Scientist: The target is a MarR family winged helix-turn-helix transcriptional regulator from Rhizobiaceae: MALRLARDNQQRSEKMDFDDAAGDIDYGLLSNAISYHLRHSQLAVANSFSDVLAEQGLRPADFSVLVIIGSNPGLKQSDVAEALGIQRANFVAIVDSMEEKDLLVRRRSDEDRRVHFLDMTEKGNALLDSLSEKWRDREEKLIDKIGGEKARDKLLALLGRLRDL

The starting design is a 78-residue minibinder: MPDLEAMTARELVALVERYFDEFRRLTGGEGEEQLARLEKNYDDEREIMEKSGDTDSEETRQVLIYIARKLEELIAAQ

The two are predicted to dock like this:
């Protein structure tokens, strides 16, 4: 009980926004700064899914790899690394770990025996499906928190206009 | 043990191939399953090197260093 109460107090403090804060900090120029609010919103949103991935021993890059391989069966290793912008040595380490966990297999090319394609295993697909469901559930909660699908669409439109800077 | 960070990609290729041979000798050919993932990684990187014509890129060096270190671990465990 005591640990839950301490966590709840800390969590409440961390979730207060500028309007609902305890009222003791003047954020000055930051109160209306688009960049400040984008950064802190991104940090808050990212932390919750990173925790879900960590329960499976996965980092965000690992999830991106699973998503791409699942959506594009039979890509070469080099094509996946390039598509994700991941350094090849880091990508090689990720693939080794996933193959060791039986999440994917490498299949040799018939045309060039030095080339390997990446295919998901049944276990890998099941994990991706589970994580994708949790991803969608988190997105639904975020949409509810900001006021529904219309608010989400407006938010995405505004963010899109910033992307063009 | 050699200073991998100081080696060129060509030197690392030669080293990795010697390490594959050494592990096979130490295990009498019985350790192929332990090499399988590293051999796939090596094959893929060699294909990239051949198609690009760039035999000494930093990215290639880092992949070869990764493979060499893993092979050193396997050899040391014998």
């Amino acid at each position: 009980m005591a640990l839950r109460l301490a966590r709840d107090n800390q969590q409440r403090s961390e979730k207060m926004d500028f309007d609902d804060a305890a009222g003791d900090i003047d954020y000055g120029l930051l109160s209306n700064a688009i960049s400040y609010h984008l950064r802190h919103s991104q940090l808050a949103v990212a932390n919750s899914f990173s925790d879900v991935l960590a329960e499976q021993g996965l980092r965000p890059a690992d999830f991106s790899v699973l998503v791409i391989i699942g959506s594009n069966p039979g890509l070469k290793q080099s094509d996946v690394a390039e598509a994700l912008g991941i350094q090849r040595a880091n990508f090689v380490a990720i693939v080794d770990s996933m193959e060791e966990k039986d999440l994917l297999v490498r299949r040799r090319s018939d045309e060039d025996r030095r080339v390997h394609f990446l295919d998901m295993t049944e276990k890998g697909n099941a994990l991706l499906d589970s994580l994708s469901e949790k991803w969608r559930d988190r997105e639904e909660k975020l949409i509810d928190k900001i006021g529904g699908e219309k608010a989400r669409d407006k938010l995405l439109a505004l963010l899109g206009r910033l992307r063009d800077l | 043990m050699p200073d991998l960070e100081a080696m060129t990609a060509r030197e690392l290729v030669a080293l990795v191939e010697r390490y594959f041979d050494e592990f096979r000798r130490l295990t009498g050919g019985e350790g192929e399953e332990q090499l399988a993932r590293l051999e796939k990684n090596y094959d893929d990187e060699r294909e990239i090197m051949e198609k690009s014509g760039d035999t000494d890129s930093e990215e290639t060096r880092q992949v070869l260093i990764y493979i060499a270190r893993k092979l050193e671990e396997l050899i040391a465990a014998q």

Where do they meet?

Colleague: Binder helices 2 and 3 lie against a helical surface of the target, including R88, A89, V92 and D96, and against strand and loop residues from R106 to H116. The structures and binding effects are all computed, not measured, and may be mistaken.

Scientist: The first round tries D43N in binder helix 2. What happens?

Colleague: It is predicted to weaken binding. D43 forms a salt bridge with target R108 and rests against R114 and H116. Losing the charge may matter, but the variant cannot be placed reliably, so its contacts are unknown.

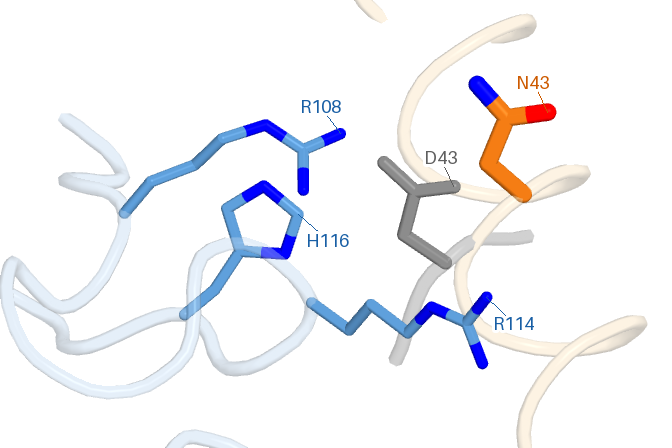
D43N near target R108, R114 and H116, with the old side chain gray, the new one orange and target residues blue. In every panel, a dashed line is a polar contact in that particular model; some don't hold up in repeat predictions, and the text doesn't count them.

Scientist: What about N41L with E47L, on the same helix?

Colleague: The modelled interaction gets weaker, with no dependable pose. Leucine cannot reproduce the hydrogen bonds from N41 to target D96 and R106. That loss may outweigh any relief from removing E47's negative charge near target D112.

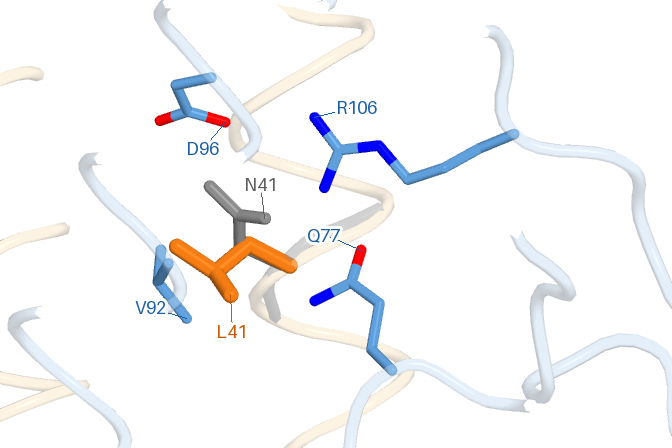
N41L overlaid on the earlier pose, with target Q77, V92, D96 and R106.

Scientist: And K40Y with E45Q?

Colleague: That is a poorer predicted binder, and its placement is uncertain. K40 pairs with target E99, and E45 with target R88. Neutral replacements cannot make those salt bridges, though either mutation could be responsible.

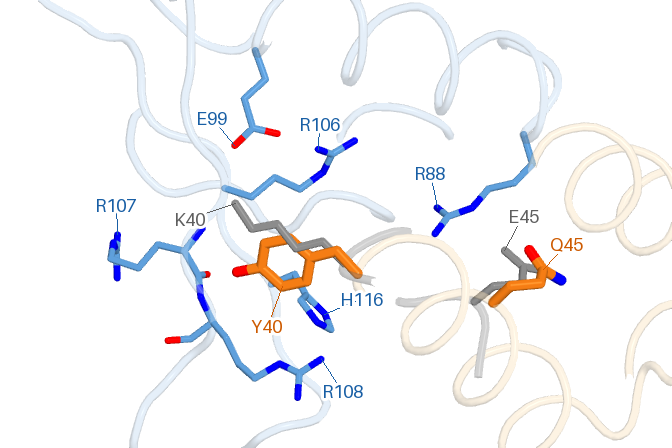
K40Y and E45Q with target R88, E99, R106, R108 and H116.

Scientist: What does E45R do alone?

Colleague: Predicted binding weakens. No clear pose emerges, but the acidic partner of target R88 becomes another positive charge, plausibly turning attraction into repulsion.

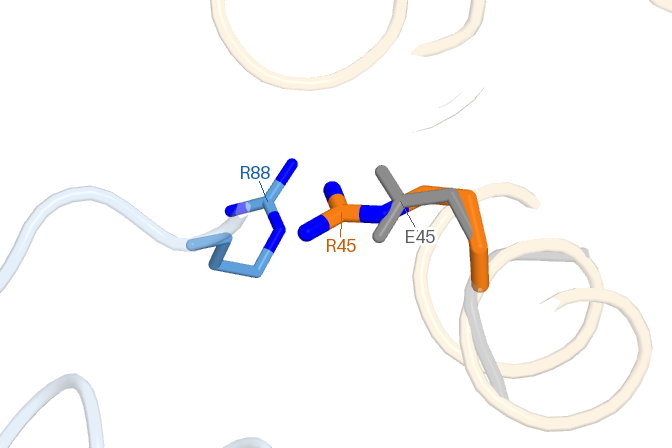
E45R overlaid on the earlier pose, beside target R88.

Scientist: Suppose D43E comes with Y66I, in helix 3?

Colleague: The pair is expected to weaken binding, and the new contacts are unresolved. Y66 lies against target V92, A93 and D96, hydrogen bonding to the last. Isoleucine lacks its reach and hydroxyl, while glutamate lengthens the acid that meets target R108. Either could disturb the fit.

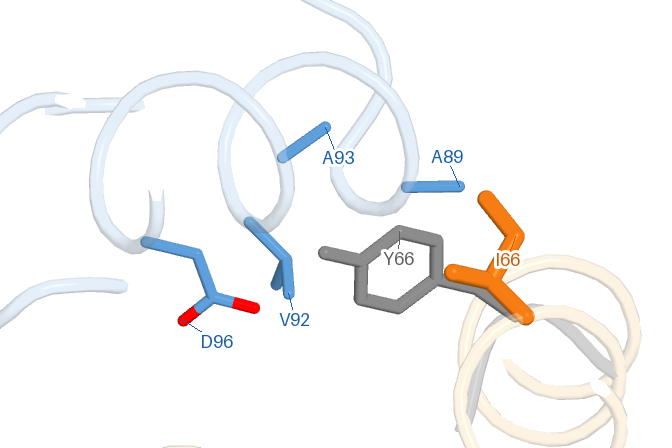
Y66I overlaid on the earlier pose, with target A89, V92, A93 and D96.

Scientist: How do N41Q, T60W and V63W fare together?

Colleague: They give a poorer predicted binder with no settled position. In helix 3, T60 hydrogen bonds to target R88, and V63 sits against R88 and A89. Two tryptophans may crowd that patch, and glutamine may overshoot N41's hydrogen bond partners.

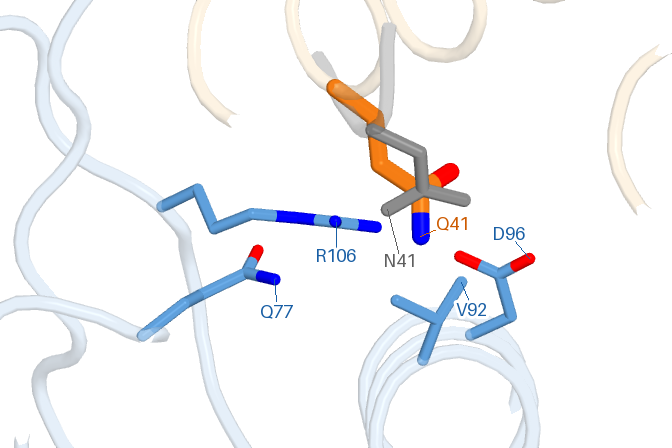
N41Q overlaid on the earlier pose, with target Q77, V92, D96 and R106.

Scientist: What about K40A, in helix 2?

Colleague: It is predicted to strengthen binding, and this variant replaces the start as the incumbent, the best design so far. Alanine gives up the salt bridge to target E99 but still touches H116, and it removes a positive charge near target R106. Binder R46 also no longer sits close to target R114. Reduced repulsion is a reasonable explanation.

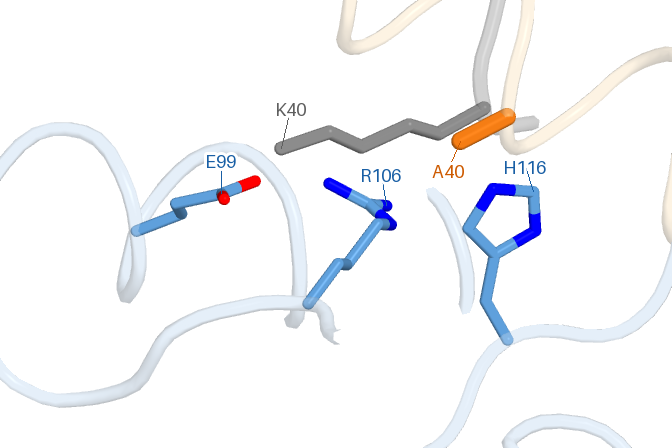
K40A with target E99, R106 and H116.

Scientist: And A40E at that same position?

Colleague: The modelled interaction gets weaker, so alanine stays. Glutamate gains a salt bridge to target R108, but binder D43 loses its packing against target R114, and binder D44 loses hydrogen bonds to the backbone of target R114 and H116. A small residue here seems to let its neighbours seat properly.

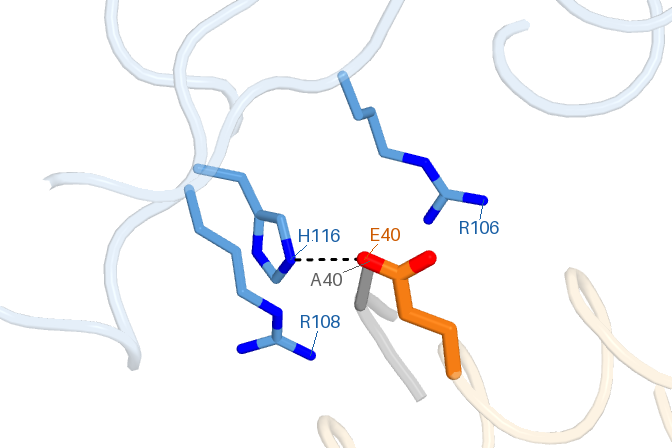
A40E with target R106, R108 and H116.

Scientist: What does V63A do in helix 3?

Colleague: Predicted binding weakens sharply, leaving no trustworthy pose. Alanine removes just two methyl groups, which suggests that valine's fit against target R88 and A89 is an important support.

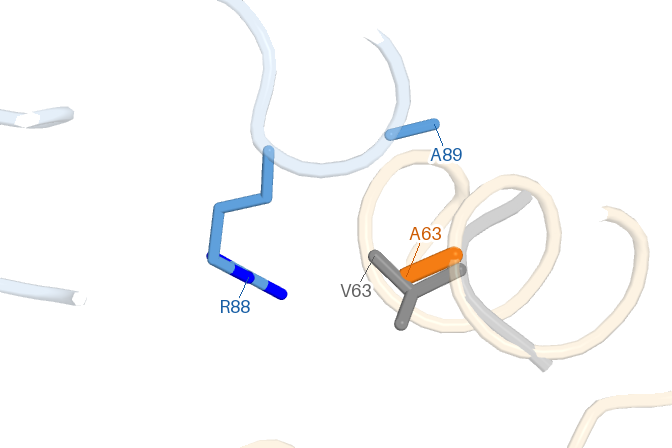
V63A with target R88 and A89.

Scientist: This round combines E47H and E50D in helix 2 with E73A in helix 3. The result?

Colleague: A better predicted binder, and all three carry forward. E47 puts a negative charge near target D112, whereas histidine hydrogen bonds to it and rests against target R114 and V115. D50 keeps E50's salt bridge to target R114, and position 73 has no steady contact either way. Histidine offers the clearest explanation, but its effect is not isolated.

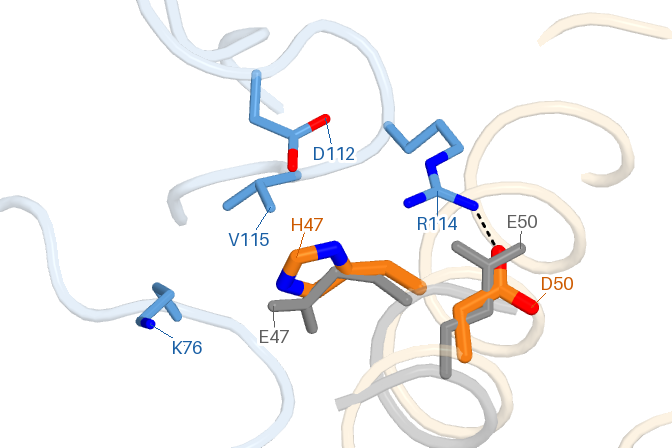
E47H and E50D with target K76, D112, R114 and V115.

Scientist: What about E59W with Y66F, both in helix 3?

Colleague: The modelled interaction gets much weaker, and the arrangement is uncertain. Tryptophan cannot keep E59's salt bridge to target R88, and phenylalanine lacks the hydroxyl for bonding to target D96. Either loss may contribute.

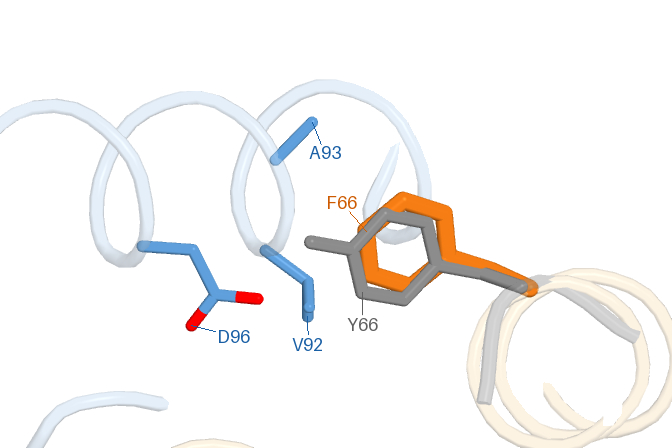
Y66F with target V92, A93 and D96.

Scientist: And H47N with E59R?

Colleague: Together they are predicted to weaken binding. Asparagine still touches target R114 but loses the hydrogen bond to D112 and the packing against V115. Binder R59 puts a positive charge beside target R88 in place of a salt bridge. Both changes look unfavorable.

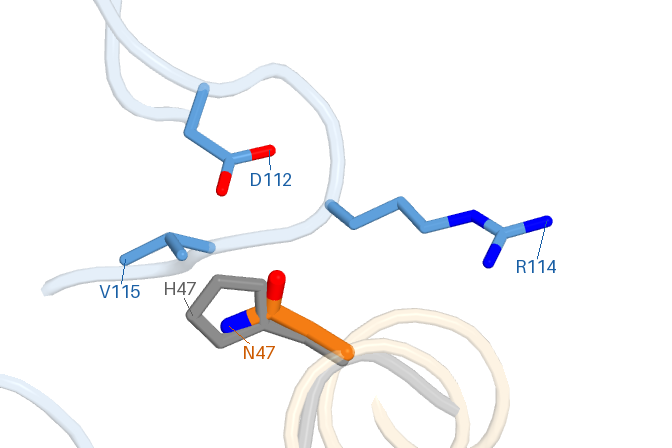
H47N with target D112, R114 and V115.

Scientist: How does D50F fare alongside Q62L, in helix 3?

Colleague: It makes a far poorer predicted binder. Phenylalanine only grazes target R114, where aspartate forms a salt bridge. Position 62 has scant contact with target A89 before or after, so the lost charge pair is the likelier cause.

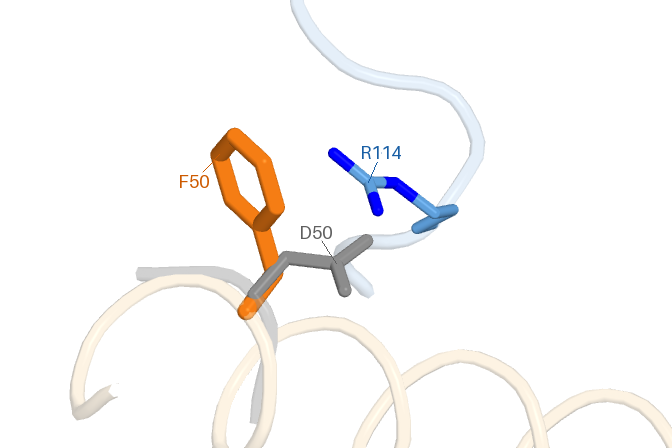
D50F beside target R114.

Scientist: What if D43E is paired with E59F?

Colleague: Predicted binding falls steeply, with no reliable placement. Phenylalanine removes the acid facing target R88, and a longer side chain at 43 may fit poorly by target R108 and R114. D43E appears only in combinations, so its own cost is unclear.

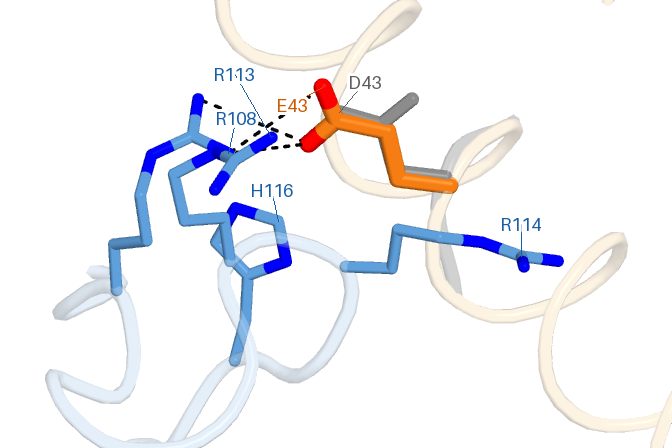
D43E with target R108, R113, R114 and H116.

Scientist: And R37E and N41D in helix 2, plus E59Q?

Colleague: The modelled interaction becomes far weaker, and the binder's position is unclear. In the incumbent, R37 forms a salt bridge with target E99 and lies against D96 and E100, while N41 bonds to target D96. That acidic patch would probably repel two new acids, and E59Q also forfeits the salt bridge to target R88.

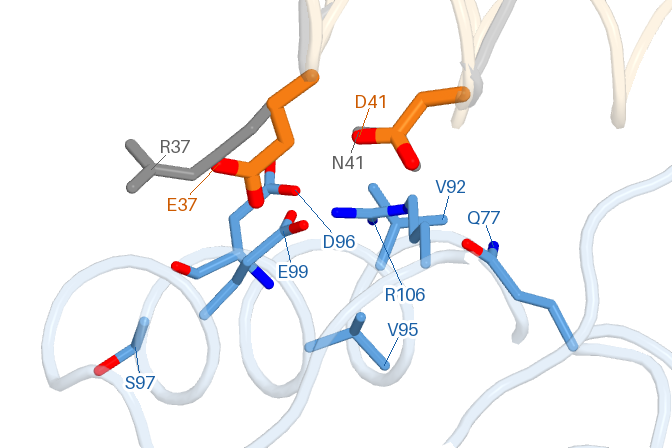
R37E and N41D overlaid on the earlier pose, with target Q77, V92, D96, E99 and R106.

Scientist: What comes of D44G with V63I?

Colleague: A much poorer predicted binder, whose contacts cannot be trusted. D44 hydrogen bonds to target H116 and the backbone of R114 and H116. Glycine removes the side chain and may loosen helix 2, while isoleucine adds bulk against target R88 and A89. Their effects cannot be separated.

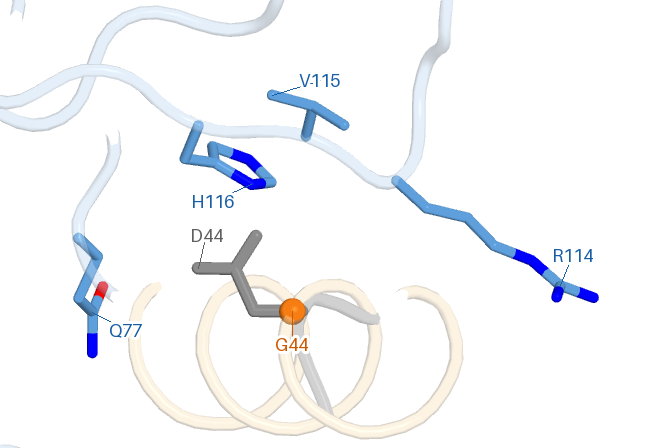
D44G with target Q77, R114, V115 and H116.

Scientist: What about L38A in helix 2 with T55P in the following loop?

Colleague: The modelled interaction gets stronger, and both mutations join the incumbent. Neither position touches the target steadily, before or after, so direct contacts do not explain it. Binder E59 gains a hydrogen bond to the backbone of target R88, perhaps through a subtle shift of helix 3.

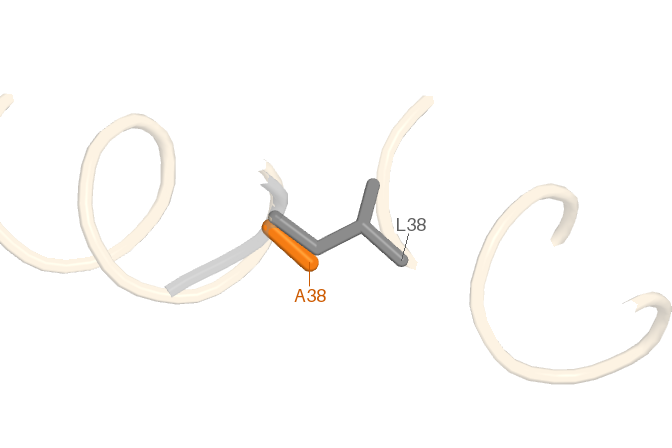
L38A, with no target residue close enough to be drawn.

Scientist: And D43K, R46Y and V63D together?

Colleague: They are predicted to weaken binding greatly, and no clear pose remains. In the incumbent, D43 rests against target R114, which R46 only brushes. Lysine brings positive charge toward that arginine, and aspartate puts a charge where V63 provides nonpolar packing. Either could hurt, and tyrosine's part is unknown.

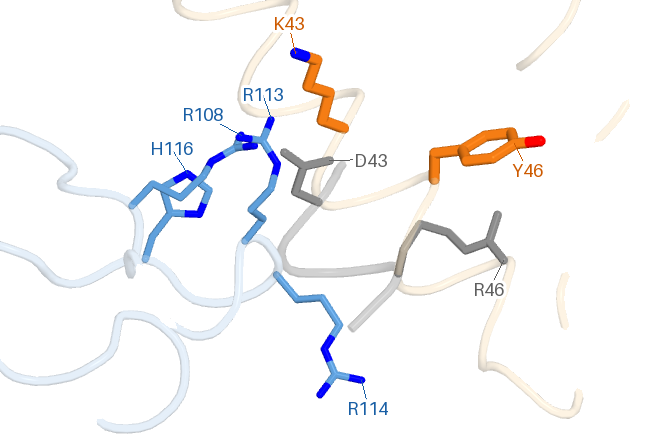
D43K and R46Y with target R108, R113, R114 and H116.

Scientist: Which design is best overall?

Colleague: The one carrying L38A, K40A, E47H, E50D, T55P and E73A. It is a far better predicted binder than the start, with a confidently modelled interface: MPDLEAMTARELVALVERYFDEFRRLTGGEGEEQLARAEANYDDERHIMDKSGDPDSEETRQVLIYIARKLEALIAAQ

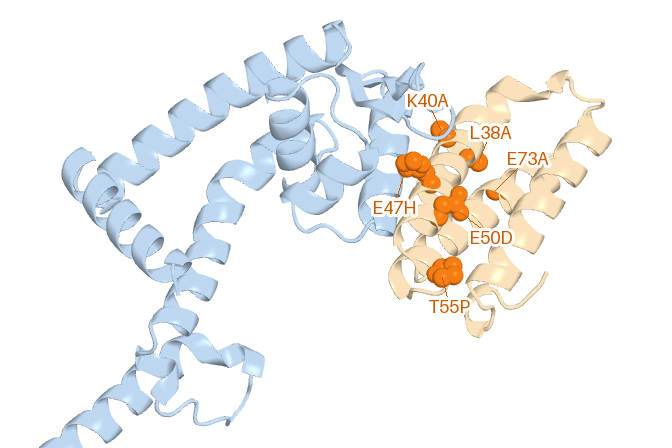
The final complex, with the target pale blue, the binder pale orange and side chains that differ from the start as orange spheres.

Scientist: So what does this target want from a binder?

Colleague: Around target R88, the predictions favor acids at binder positions 45 and 59 and valine at 63, with T60 hydrogen bonding and I48 packing alongside. Around target D96, they favor keeping the hydrogen bonds of binder N41 and Y66, with R37 facing target E99. Along target D112 to H116, they favor a small residue at binder position 40, aspartates at 43, 44 and 50, and histidine at 47.

Single mutations support the choices at 40, 43, 45 and 63, while the rest depend on combined changes or contacts alone. The predictions argue against placing like charges together, trading polar partners for hydrophobic bulk, shrinking binder V63, or gaining a salt bridge at the expense of hydrogen bonds to the target's backbone.